# Side-chain replacements in a nanobody against a Micrococcales antitoxin protein

How can a binder grip a surface that mixes greasy side chains with exposed, polar backbone? The side chains favor being covered, while the backbone needs hydrogen-bond partners once water is displaced. The site considered here, on the Antitoxin Xre/MbcA/ParS-like toxin-binding domain-containing protein from Micrococcales, posed both demands.

Target sequence: MDSTTFVQVMQEIGTAGLSQTEVARAVGASPRTVQTWAAGSNQPRGVRAQRLLDVRLMVQKLGDIYTAEGIRIWLHSRNEHLGLTRPIDRLSQGDVDEVLREVESLHGGW

Starting nanobody: QVQLQESGGGLVQPGGSLRLSCAASGLILSTVGMSWYRQAPGKERELVATTSPFRRSPQYADSVKGRFTISRDNAKNTVSLQMNSLKPEDTAVYYCNLRTLDGGGFEDYWGQGTQVTVSS

All structures and binding outcomes described here were computed, and none was measured. Residues are numbered sequentially along each chain, without an antibody numbering scheme.

In the starting model, the nanobody's CDR2 loop lay along target residues G63 to I73, while CDR3 reached S77 and R78. Both loops met the target's terminal W110. This design served as the first lead, and each mutant was built on and compared with the current lead.

## G33N/F54L/G104L

Binder G33 in CDR1 grazed target W110, and G104 in CDR3 shared a backbone hydrogen bond with target R78. F54 in CDR2 bonded through its backbone to target T67 and rested against E69, G70, I73 and W110.

Predicted binding was greatly reduced. The mutant could not be placed reliably on the target, and no single replacement could be blamed.

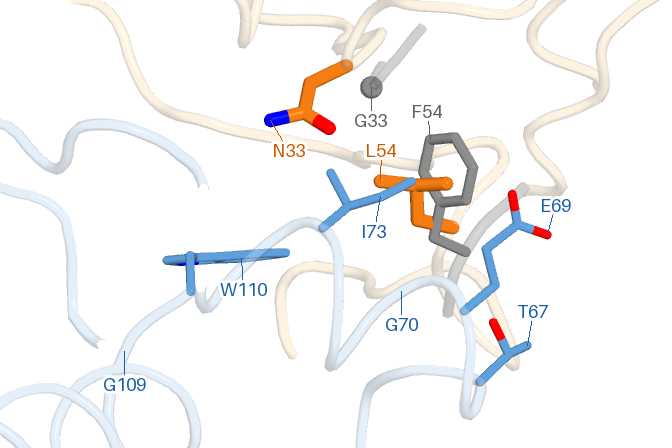
F54L and G33N are shown near target T67, I73 and W110, with old side chains gray, new ones orange and target residues blue. Dashes in these pictures mark polar contacts in a single prediction; the description keeps to bonds found in a majority of the models.

## R99K

Binder R99 in CDR3 lay against target G109 and W110. With lysine there, predicted affinity was much lower. No dependable binding mode emerged to explain why, but keeping the positive charge was evidently insufficient in this background.

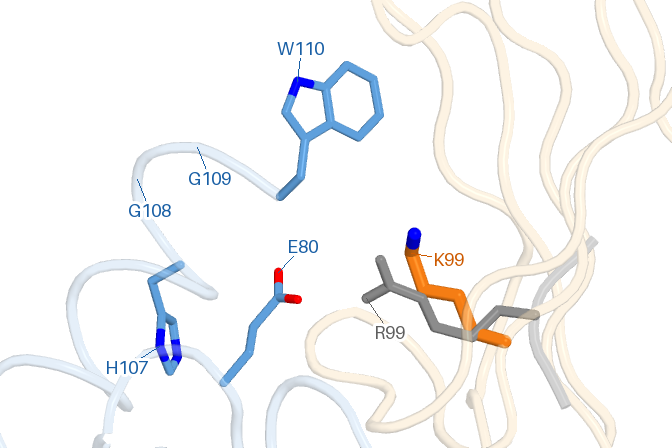
R99K is shown with target E80, G109 and W110.

## F54Y

This replacement added a hydroxyl to the binder ring that covered target G70, I73 and W110. The mutant was a poorer predicted binder. Its placement was uncertain, though a polar group may be costly to bury against this largely nonpolar patch.

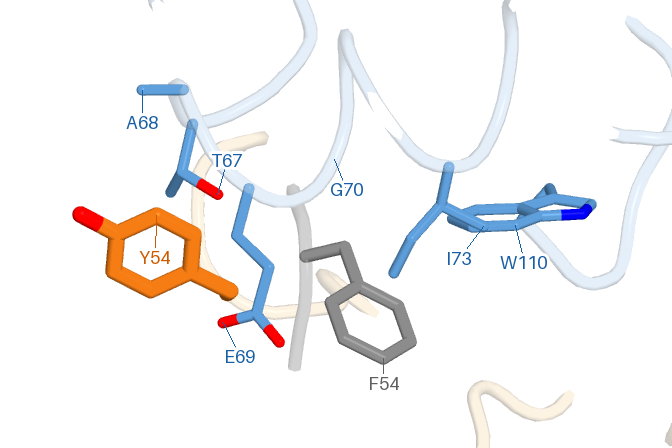
F54Y is laid onto the earlier design's pose beside target G70, I73 and W110.

## R56L

Binder R56 in CDR2 hydrogen-bonded to the backbone of target G63 and Y66, paired backbone to backbone with I65, and leaned on Y66 and T67.

Computed binding went up, and the mutant became the current lead. Leucine kept the I65 bond and nestled against target D64 through T67, giving up the other hydrogen bonds. A compact nonpolar side chain probably covered this stretch at less cost than a flexible, strongly hydrated arginine.

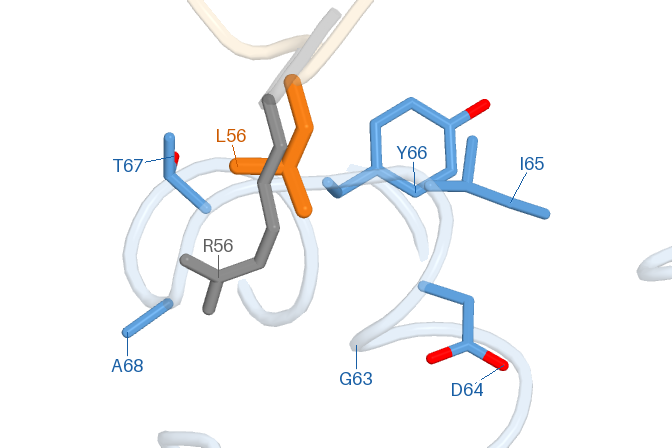
R56L is shown along target G63 to A68.

## T31I/R99K/G105L

Binder T31 in CDR1 had no stable target contact. In CDR3, R99 now formed a salt bridge with target E80 and touched G109, while G105 brushed R78.

Predicted binding was improved, and all three replacements were carried forward. I31 still lacked a steady partner, K99 lay against target W110, and L105 skimmed target R78 and L84. Binder V32 gained contact with W110, while R55 and G104 gained bonds to the backbone of target G109 and R78, respectively. Binder S35 and T50 lost their bonds to G109, and L47 left target L106.

R99K was thus compatible with this altered background. The rearranged contacts may explain the gain, but no replacement could be credited individually.

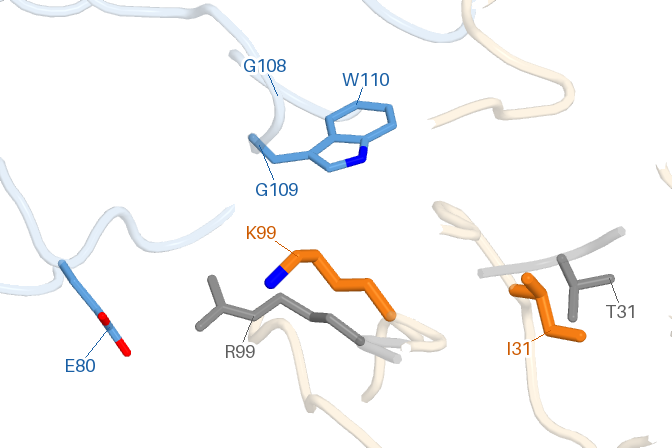
R99K and T31I are shown with target E80, G109 and W110.

## V32W/F54Y/R55W

Binder V32 in CDR1 touched target W110, as did F54. R55 in CDR2 lay on target Y66 and bonded to the G109 backbone.

The combination was predicted to be strongly deleterious. The nanobody shifted, with W32 meeting target Y66, G70 and I73. Binder positions 32, 54 and 106 all lost their packing against W110, and W55 kept Y66 without the hydrogen bond. The added bulk may have pushed the loops out of place.

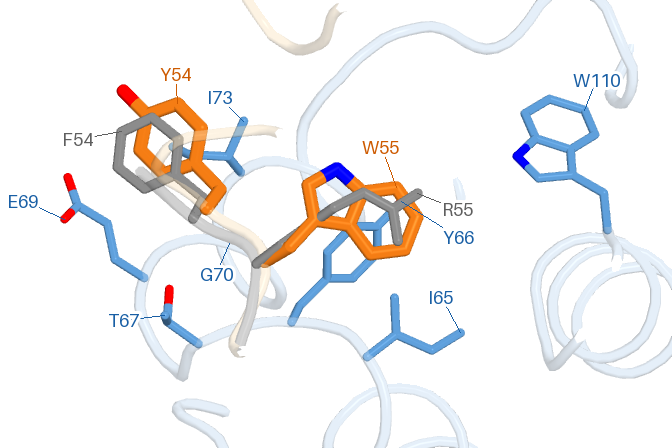
F54Y and R55W are shown with target Y66, I73 and W110.

## L56P

Binder L56 covered target D64 through T67 and paired with the I65 backbone. Computed binding went down sharply with proline, leaving no credible pose. Proline lacks an amide hydrogen and restricts the backbone, either of which could have disrupted that pairing.

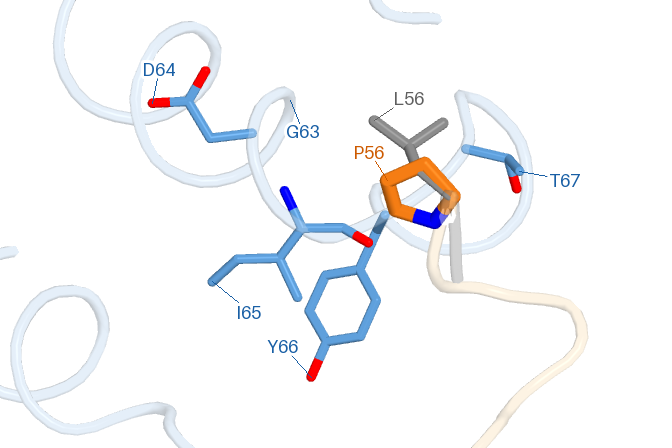
L56P is laid onto the earlier design's pose along target G63 to T67.

## P53Y

Binder P53 in CDR2 made only glancing contact with target T67. The tyrosine mutant was a far poorer predicted binder and had no well-defined placement. Proline may have served to shape the loop that presented F54.

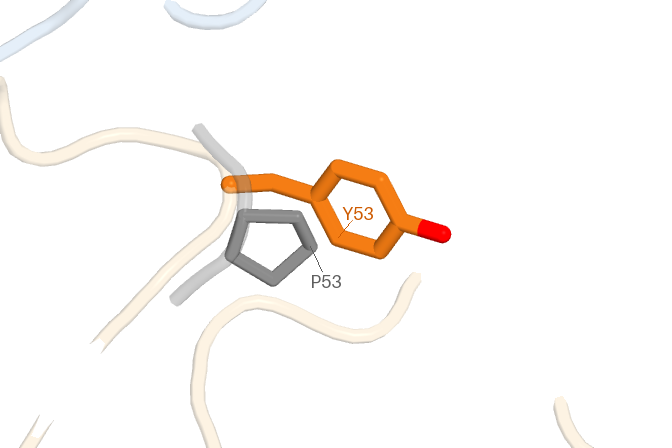
P53Y is shown with no target residue close enough to be drawn.

## G104A

This replacement added a methyl group to binder G104, whose backbone bonded to that of target R78. Predicted affinity was far lower. The complex was too uncertain for contacts to explain the loss.

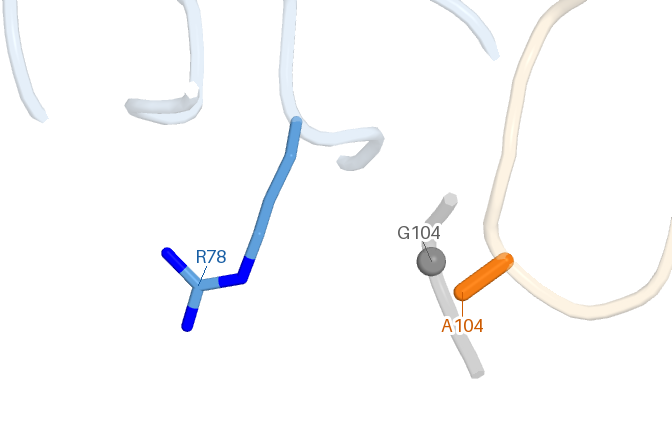
G104A is shown beside target R78.

## F106W

Binder F106 in CDR3 sat against target I73, S77 and W110. Enlarging its ring was predicted to be deleterious. Tryptophan retained S77 and W110 but lost I73, and binder R55 lost its bond to target G109. The smaller ring probably fitted this patch more closely.

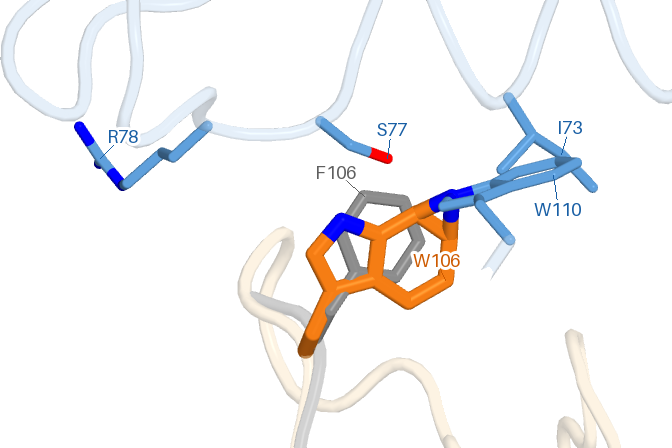
F106W is shown with target I73, S77 and W110.

## I31T/L56R/L105E

Two reversions accompanied a new negative charge. Binder I31 had no steady contact, L56 covered target D64 through T67, and L105 lightly touched target R78 and L84.

Predicted binding was severely reduced, and no reliable complex formed in the model. Undoing the favorable R56L plausibly contributed, although its share could not be separated.

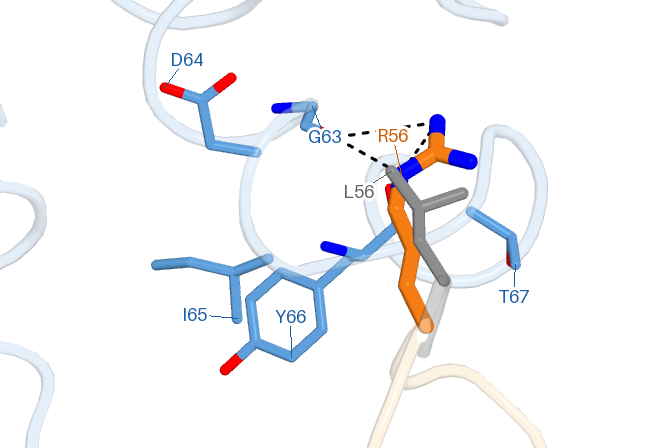
L56R is shown along target G63 to T67.

## R55G

This replacement removed the side chain of binder R55, which spanned target Y66 and the G109 backbone. Computed binding went down steeply. The pose became uncertain, perhaps because that link was gone or because glycine loosened CDR2.

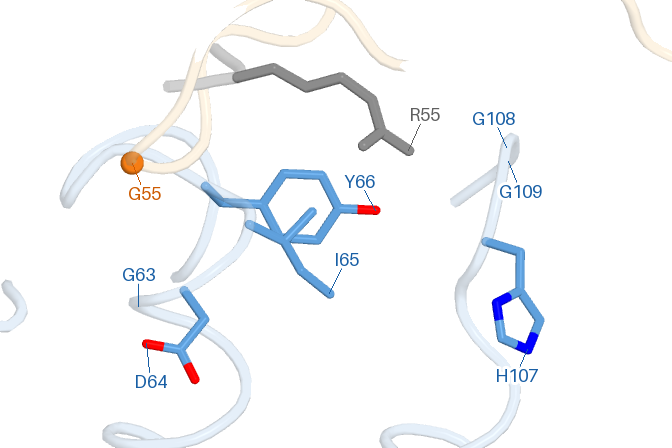
R55G is laid onto the earlier design's pose near target Y66 and G109.

## F54I

Binder F54 contacted target T67, E69, G70, I73 and W110. With isoleucine, predicted affinity was much lower, and the nanobody found no convincing position. Hydrophobicity alone seemed insufficient, and together with F54Y this suggested a need for a flat, wholly nonpolar ring.

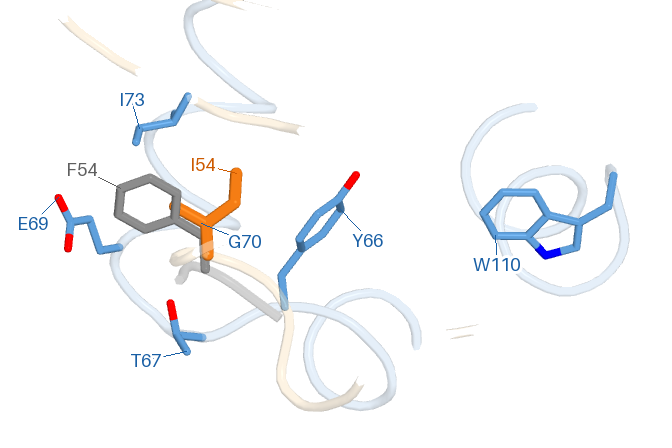
F54I is shown with target T67, G70, I73 and W110.

## S52A

Binder S52 in CDR2 only grazed target W110. Removing its hydroxyl was predicted to be highly deleterious, and no clear binding mode remained. So slight a contact did not explain the result, though the hydroxyl might have supported the loop internally.

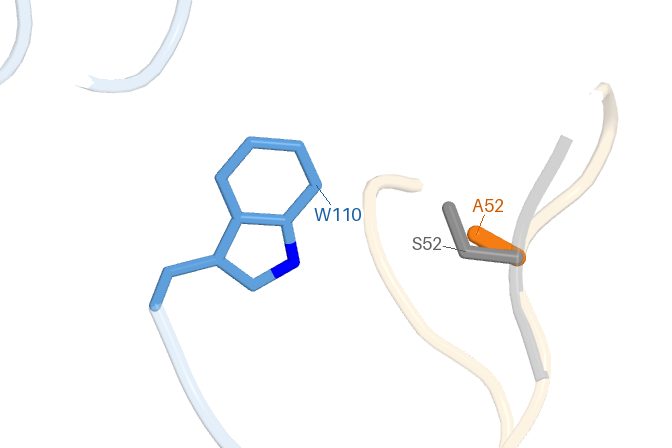
S52A is laid onto the earlier design's pose beside target W110.

## R55Q

Glutamine put a shorter, neutral side chain where binder R55 met target Y66 and G109. The mutant was a much poorer predicted binder, without a settled pose. Since glycine had fared similarly, arginine's reach or charge probably mattered.

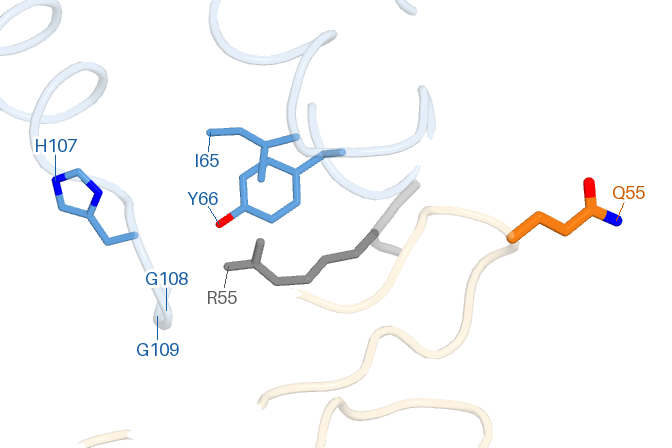
R55Q is laid onto the earlier design's pose near target Y66 and G109.

## R55H/Q59Y/L101H

Binder R55 linked target Y66 and G109. Q59 in CDR2 brushed target H107 and G108, and L101 in CDR3 skimmed target I73 and S77.

Predicted binding was greatly reduced, with no trustworthy contacts to inspect. This matched the other losses of R55, but the accompanying replacements may also have contributed.

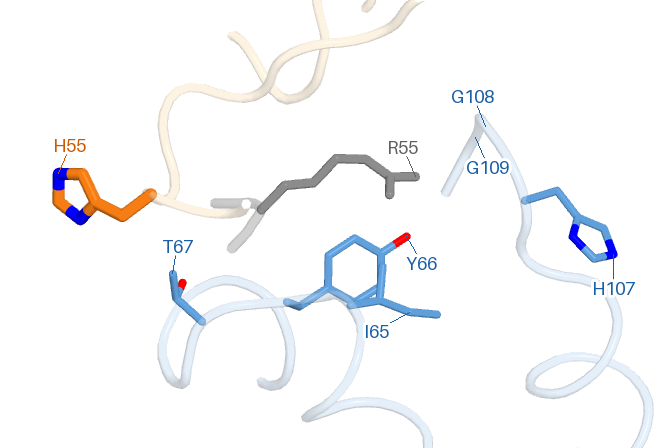
R55H is laid onto the earlier design's pose near target Y66, H107 and G109.

## G104S

Serine introduced a small polar side chain at binder G104, the backbone partner of target R78. Predicted affinity was higher, and the mutant became the current lead.

The R78 bond persisted, while binder T50 lost contact with target G108 and binder R55 lost its bond to G109, bonding to the W110 backbone instead. These contacts did not clearly explain the gain. Given the alanine result, the hydroxyl may have suited the polar surroundings better than a bare methyl group.

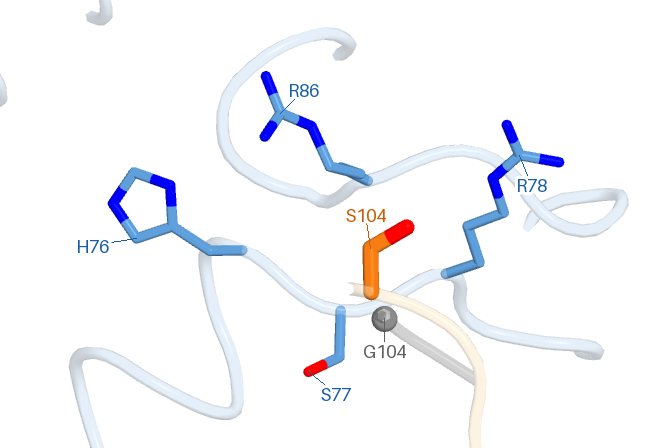
G104S is shown with target H76, S77, R78 and R86.

## T31I/R56L/R99K/G104S/G105L

The best design overall carried these five replacements. It was a far better predicted binder than the starting nanobody, although confidence in its modelled interface was only moderate.

Final sequence: QVQLQESGGGLVQPGGSLRLSCAASGLILSIVGMSWYRQAPGKERELVATTSPFRLSPQYADSVKGRFTISRDNAKNTVSLQMNSLKPEDTAVYYCNLKTLDGSLFEDYWGQGTQVTVSS

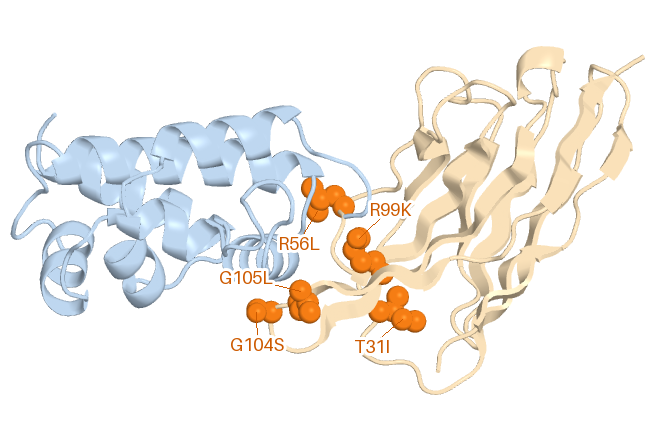
The whole final complex is shown with the target pale blue, the binder pale orange and the side chains that differ from the start as orange spheres.

## What this target wants from a binder

The predictions favored close cover of target I73 and W110, flanked by hydrogen bonds to the target backbone. Binder F54 and F106 touched both residues, with L101 adding to I73, and V32 and K99 to W110. The backbones of binder positions 54, 56 and 104 paired with target T67, I65 and R78, respectively.

The favored binder side chains were phenylalanine at 54 and 106, a long, positively charged arginine at 55, a nonpolar leucine at 56 and a small, polar serine at 104. I31, K99 and L105 were supported only as a group.

The predictions argued against enlarging either phenylalanine, shortening R55, or placing isoleucine at 54, proline at 56 or alanine at 104. They also favored keeping binder S52 and P53, which scarcely met the target but may have held CDR2 in shape.